# Substitutions in a minibinder against an S9 family peptidase

The target is an S9 family peptidase from a Saprospiraceae bacterium.

Target sequence: MHNEYPSPDGRFLLQTSNYEVRMSHWIEEPYLQDLSKDETVFDLVGSGWSLYRYHWGGGGQSLLLELRRYPGRDPSVIVLADLASGRVRTMTDEDELFERIKASGPPPDFLSREERELGRLRSLLHY

Starting binder sequence: GKLKKYKESKVDVEETEDAIIITLDDGTTIILPKKDLDDVEVTSSPGDFNDPNDLVIYFITAKDKDGKIIEIDVVIVIEGKNLTIFIFIN

The predicted pose of the binder on its target:
Amino acid sequence: MHNEYPSPDGRFLLQTSNYEVRMSHWIEEPYLQDLSKDETVFDLVGSGWSLYRYHWGGGGQSLLLELRRYPGRDPSVIVLADLASGRVRTMTDEDELFERIKASGPPPDFLSREERELGRLRSLLHY
Amino acid sequence: GKLKKYKESKVDVEETEDAIIITLDDGTTIILPKKDLDDVEVTSSPGDFNDPNDLVIYFITAKDKDGKIIEIDVVIVIEGKNLTIFIFIN
Repeated sequence: MHNEYPSPDGRFLLQTSNYEVRMSHWIEEPYLQDLSKDETVFDLVGSGWSLYRYHWGGGGQSLLLELRRYPGRDPSVIVLADLASGRVRTMTDEDELFERIKASGPPPDFLSREERELGRLRSLLHY
Repeated sequence: GKLKKYKESKVDVEETEDAIIITLDDGTTIILPKKDLDDVEVTSSPGDFNDPNDLVIYFITAKDKDGKIIEIDVVIVIEGKNLTIFIFIN
């Protein structure tokens, strides 16, 4: 069972591989394909990371993901993928300025990750 | 310093001599100081604030006094009338 979420420009296809765990709770593990190159950009099937939210930007030039690992206490991970360059940025909900910044002042240093390329996303998420 | 205005509607990105200032239409202000930074460059993605389901991204690059590249991405998620802002820093 899976869901499909094409980018507005049709170049990319975000998909989830879905399975049910106890008490009708669904896990939706994402993977992303670049249809123009017939390539897998990332694949989190088998990782336990479930797609909670996604947003396409610029018609498909960017993709924002919110990932959660259920059940457990692992923080949510926000992933920004610049699909034109293949660049990936991440942060967790433990970061002080994670998602709803309403404060004045300089942003703090986020936890820098060595995984700045889309091909390294799985290792960043411990998969 | 040179003043740049990148948006005029619901979110305004303004580059001053001392800072990059992001102002939301509710008056919320995010200030990214430029102290000890060189070669500040601000570009944006082709997102549209009038689209109820889009991302608008400001890519900010600079060099610190030691020549280290600093990268800041300001990501604005548009969900109907709601804005959520993420700031990614190198």

Every structure and binding outcome here is a computed prediction, with no experimental measurement behind it.

## 1. L55F, E71A, D73T and V75A

Were the binder to take on L55F, E71A, D73T and V75A, the predicted result would be weaker binding than the starting design, which remains the running best. Binder Leu55, on strand 6, nestles against target His55, Trp56, Gly57, Ser62 and Leu64. On binder strand 7, Glu71 and Asp73 form salt bridges with target Arg87 and Arg89 respectively, and Val75 touches target Leu80. The variant cannot be placed reliably, but removing both negative charges and resizing two hydrophobic side chains could all contribute.

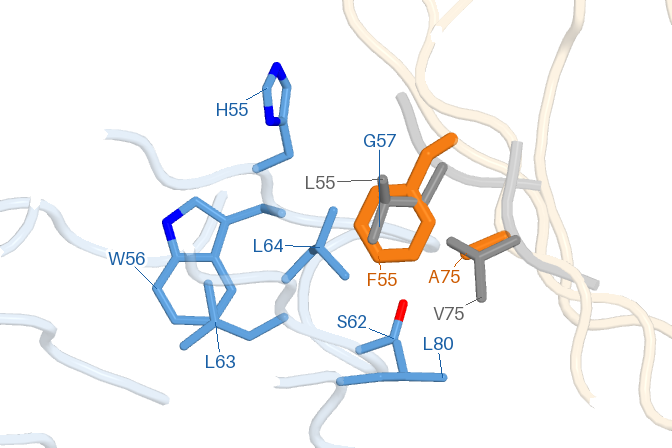
L55F and V75A laid onto the earlier pose, with old side chains gray, new ones orange, and target residues including Trp56, Leu64 and Leu80 blue. In every panel, a dashed line is a polar contact in that particular model; only those that persist from model to model count as bonds in the text.

## 2. L55K, E71R, F88Q and N90R

For L55K, E71R, F88Q and N90R, the predicted change in binding is a large decrease. On binder strand 8, Phe88 rests against target Leu80 and Met91, while Asn90 grazes target Arg89. No dependable pose emerges. Plausibly, lysine and glutamine are poor replacements for hydrophobic side chains, and the new arginines are repelled by the target's own.

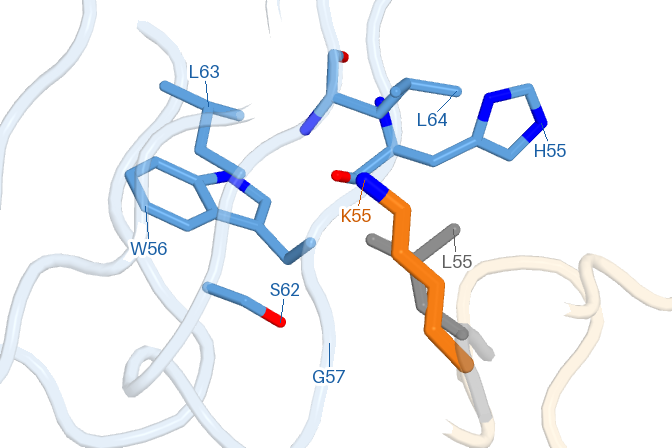
L55K laid onto the earlier pose, near target His55, Trp56 and Leu64.

## 3. T16D, D36E, V40I and E71D

The modelled affinity conferred by T16D, D36E, V40I and E71D trails that of the running best. Of these binder positions, only Glu71 has a steady partner, target Arg87. Aspartate keeps the charge but is one carbon shorter, so reach may matter. With the new pose uncertain, an effect of the other substitutions on the fold is also possible.

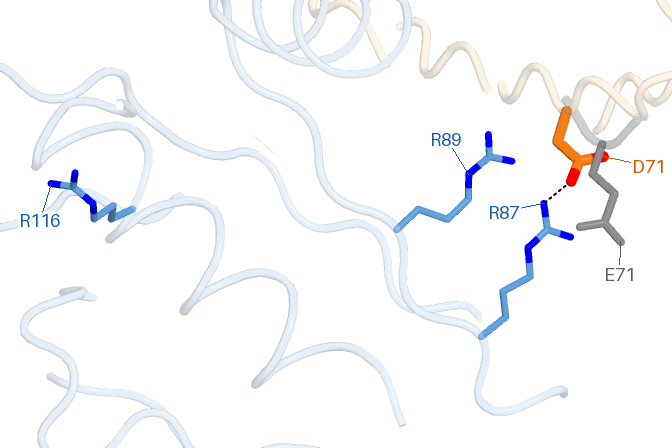
E71D with target Arg87, Arg89 and Arg116.

## 4. I31A, D54P, D73E and F86Y

The variant with I31A, D54P, D73E and F86Y shows a computed loss in affinity. Binder Asp54 hydrogen-bonds to the backbone of target Gly58, and binder Phe86 lies against target Leu64 and Ile78; Ile31 has no steady contact. Proline lacks aspartate's hydrogen-bonding side chain, tyrosine brings a hydroxyl to a hydrophobic patch, and glutamate lengthens the partner of target Arg89. Without a trustworthy pose, these remain candidate explanations.

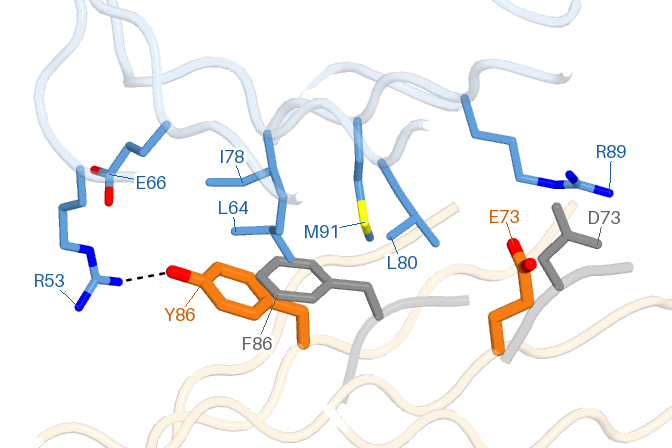
F86Y and D73E with target residues including Leu64, Ile78, Leu80 and Arg89.

## 5. E8V and D12E

The binder with E8V and D12E is predicted to outbind the running best by a wide margin, and both substitutions are carried forward. These positions, on strands 1 and 2, make no steady target contact before or after, and binder Asp73 loses its packing against target Leu80. The contacts do not explain the gain. Valine favors strands, so an effect on the binder's own structure is conceivable.

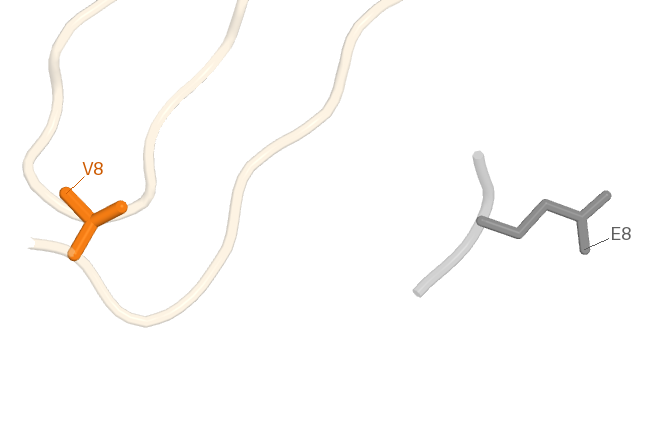
E8V, with the old binder laid onto the new pose and no target residue close enough to draw.

## 6. K5R and F59Y

The binder with K5R and F59Y is expected to bind far less avidly than the running best. On strand 1, Arg5 gains salt bridges with target Glu66 and Asp93 but, like lysine, sits near the positive target Arg53. On strand 6, Phe59 leans on target Leu80, whereas Tyr59 only brushes target Arg87. The pose shifts, and binder Leu55 loses target Ser62 and Leu63. Lost packing may outweigh the added salt bridges.

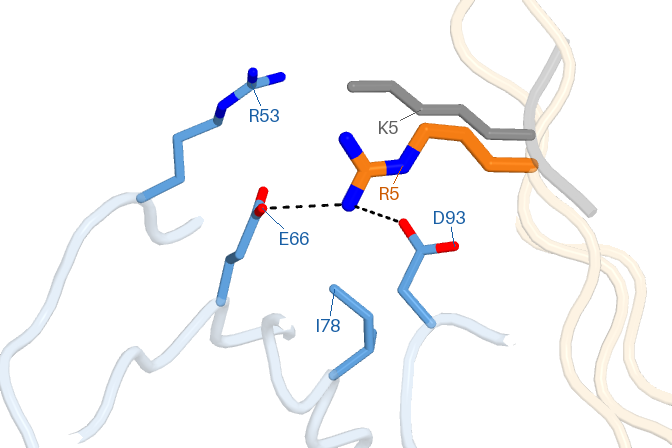
K5R with target Arg53, Glu66, Ile78 and Asp93.

## 7. S45N, L55I, I87L and F88L

Were the binder to adopt S45N, L55I, I87L and F88L, predicted binding would fall steeply. Asn45, in a binder loop, gains a hydrogen bond to target Ser62, while position 87 stays out of contact. Binder Leu88 keeps target Met91 and trades Thr92 for Leu80 and Arg89. Binder Ile55 picks up target His55 but loses Ser62, Leu63 and Leu64, suggesting that a side chain branched nearer the backbone fits less well, although its effect is not isolated.

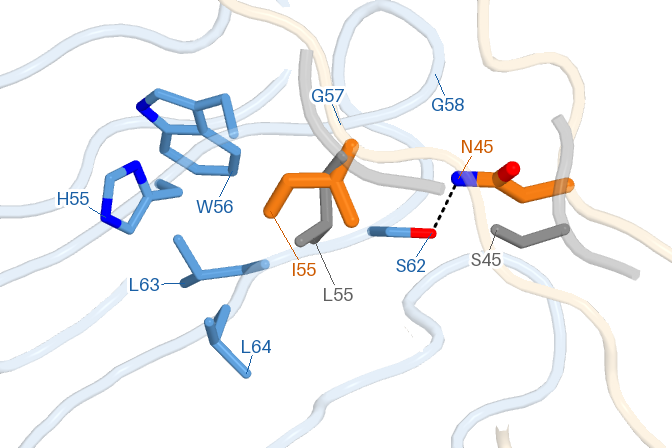
L55I and S45N with target His55 through Gly58 and Ser62 through Leu64.

## 8. K5R and F88Q

For K5R with F88Q, the computed change in binding is a decrease. Binder Arg5 again pairs with target Glu66 while remaining near Arg53. Binder Gln88 still touches target Met91 and replaces phenylalanine's packing on Thr92 with a hydrogen bond to its backbone. Elsewhere, binder Asp73 stops packing against target Arg89. New polar contacts may bring little net benefit because their partners must first shed water.

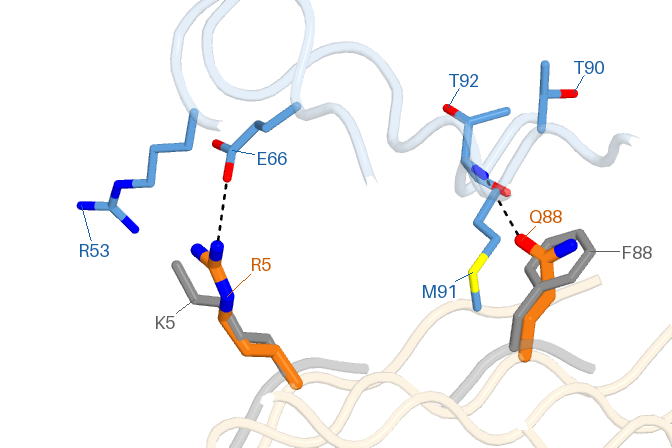
F88Q and K5R with target Arg53, Glu66 and Thr90 through Thr92.

## 9. S45T and F59Y

The predicted affinity conferred by S45T and F59Y roughly equals that of the running best, so the pair is not kept. Binder Thr45 just reaches target Asp82, where serine has no steady contact. Binder Tyr59 gives up target Leu80 for a hydrogen bond to Asp82 and packing against Arg87. Tyrosine thus appears tolerable in this setting, perhaps because the new contacts offset the old one.

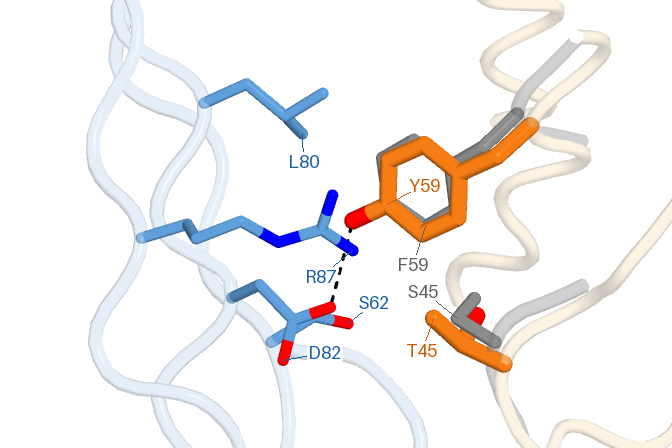
F59Y and S45T with target Ser62, Leu80, Asp82 and Arg87.

## 10. P46N, F59Y, E71Y and E79Y

The variant with P46N, F59Y, E71Y and E79Y, modelled against the target, shows a large loss in affinity. In the running best, loop residue Pro46 rests on target Gln61, while Glu71 and Glu79 form salt bridges with target Arg89 and Arg53 respectively. The variant's placement is unresolved, but neutral tyrosines cannot preserve those charge pairs, and replacing proline may loosen the loop.

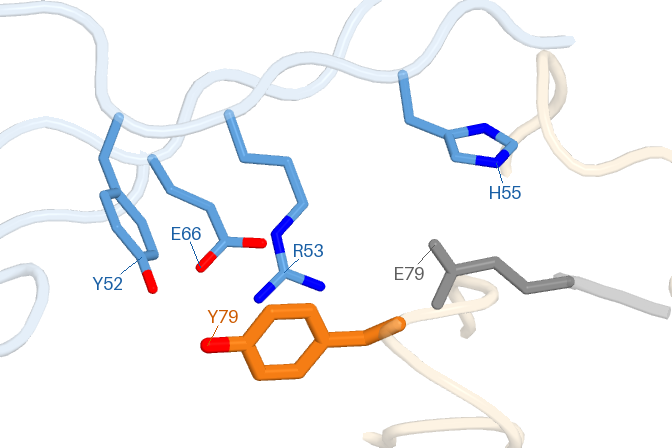
E79Y laid onto the earlier pose, beside target Tyr52, Arg53, His55 and Glu66.

## 11. F59P and F88L

The binder with F59P and F88L is predicted to underperform the running best substantially. Binder Pro59 loses the contact with target Leu80, and binder Leu88 retains target Met91 but not Thr92. Binder Val75 also parts from target Leu64. Besides removing an aromatic ring, proline may disturb strand 6, since it lacks the backbone amide hydrogen used in strand pairing.

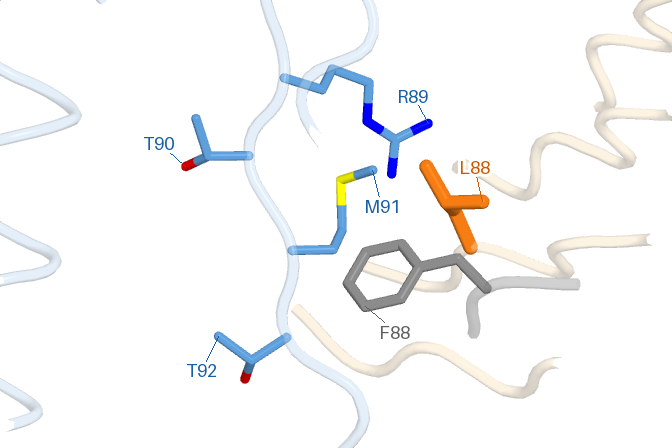
F88L with target Arg89 through Thr92.

## 12. V56R and E71S

With V56R and E71S, the binder is expected to hold the target much less avidly than the running best does. Val56, on binder strand 6, has no lasting target contact, whereas Glu71 pairs with target Arg89. No reliable pose shows the replacements, but a short, neutral serine cannot form that salt bridge, which may account for part of the loss.

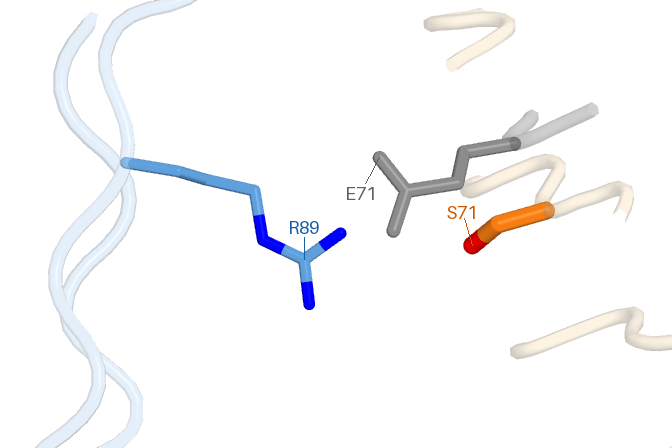
E71S with target Arg89.

## 13. T23K, L37Y, S45T and V56I

Were the binder to take on T23K, L37Y, S45T and V56I, the predicted result would be improved binding, and all four enter the running best. Only Thr45 makes steady target contact, settling against Ser62 and Asp82, perhaps helped by its extra methyl group. Elsewhere, binder Lys2 gains a salt bridge with target Asp95, binder Leu3 reaches target Asp93, and binder Phe59 leaves target Leu80. S45T also appears in the neutral trial 9 and cannot take sole credit.

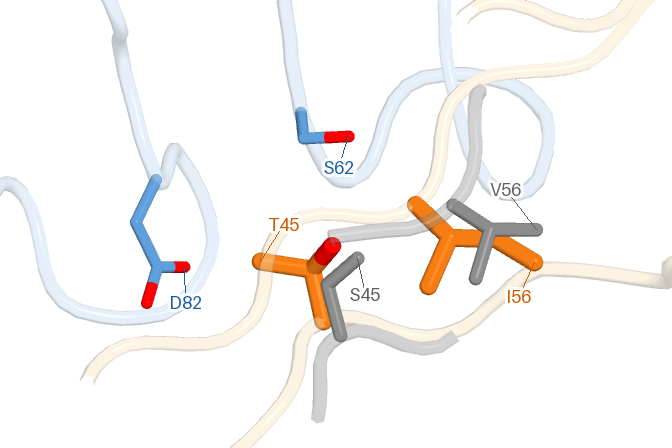
S45T and V56I with target Ser62 and Asp82.

## 14. I57V and V77S

For I57V and V77S, the modelled change in binding is a sharp decrease. Binder Ile57, on strand 6, touches target Leu80, and binder Val77, on strand 7, sits against target His55. The new contacts cannot be assigned with confidence. Both substitutions remove nonpolar surface, which suggests that close hydrophobic packing matters at one or both sites.

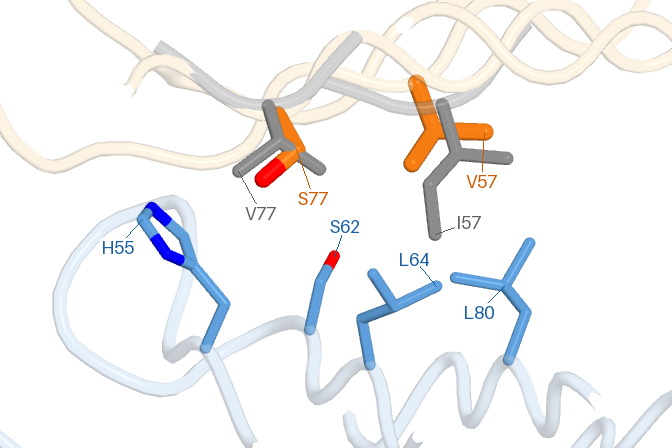
V77S and I57V with target His55, Ser62, Leu64 and Leu80.

## 15. L3F, L55N, E71S and F86W

The computed affinity conferred by L3F, L55N, E71S and F86W falls far below that of the running best. Binder Leu3 lies along target Met91, Thr92 and Asp93, and larger side chains there and at binder position 86 could crowd the interface. Asparagine makes the closely packed binder position 55 polar, and serine again removes a partner of target Arg89. The pose is too uncertain to distinguish these possibilities.

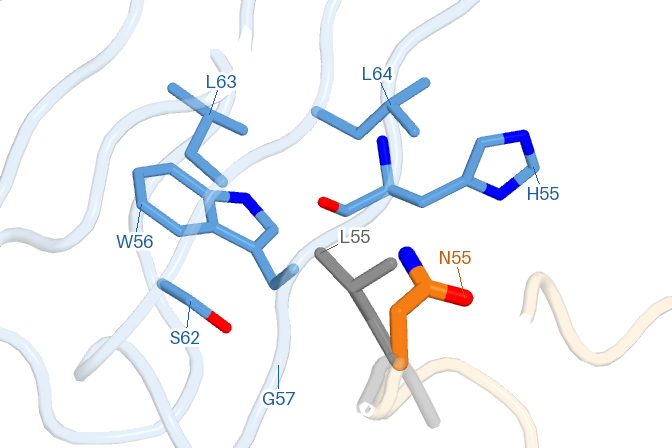
L55N laid onto the earlier pose, near target Trp56, Gly57 and Ser62 through Leu64.

## 16. G1N, K2G, D73R and E79R

The variant with G1N, K2G, D73R and E79R shows a large predicted loss in affinity. Binder Gly1 only skims target Thr92 through Glu94, as binder Glu79 does target His55. No convincing pose results, but charge offers a likely explanation: K2G removes the partner of target Asp95, and D73R puts a positive side chain where a negative one pairs with target Arg89.

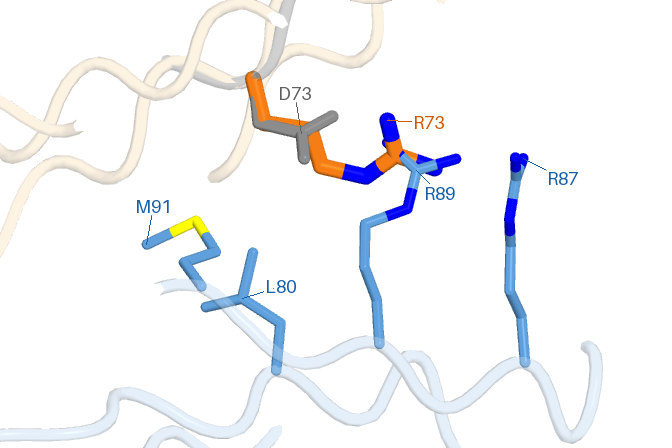
D73R laid onto the earlier pose, with target Leu80, Arg87, Arg89 and Met91.

## What the predictions favor

The best design overall comes from trial 13. It carries E8V, D12E, T23K, L37Y, S45T and V56I, has a confidently modelled interface, and is predicted to bind far better than the starting design.

Final binder sequence: GKLKKYKVSKVEVEETEDAIIIKLDDGTTIILPKKDYDDVEVTSTPGDFNDPNDLIIYFITAKDKDGKIIEIDVVIVIEGKNLTIFIFIN

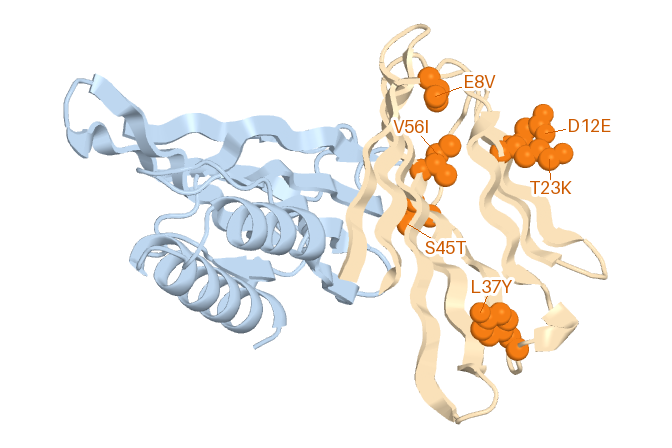
The final complex, with the target pale blue, the binder pale orange, and side chains that differ from the start as orange spheres.

The predictions favor a hydrophobic face on binder strands 6 to 8. Leucine at 55 fits against target Trp56, Gly57 and Ser62 through Leu64. The binder's aliphatic Ile57, Val75 and Val77 together cover target Leu80, Leu64 and His55, while its aromatic Phe86 and Phe88 meet target Ile78 and Met91 respectively.

Around this face, they favor acidic binder residues at 71 and 73 opposite target Arg89, lysine at 2 opposite target Asp95, and threonine at 45 beside target Ser62 and Asp82. Positions without target contacts also deserve attention, since the largest predicted gain comes from two of them.

They disfavor variants that remove or reverse those charges, shrink the hydrophobic side chains or make them polar, or put proline in strand 6. Added salt bridges or hydrogen bonds do not ensure a gain. Because every trial combines substitutions, each preference at a single position remains an inference.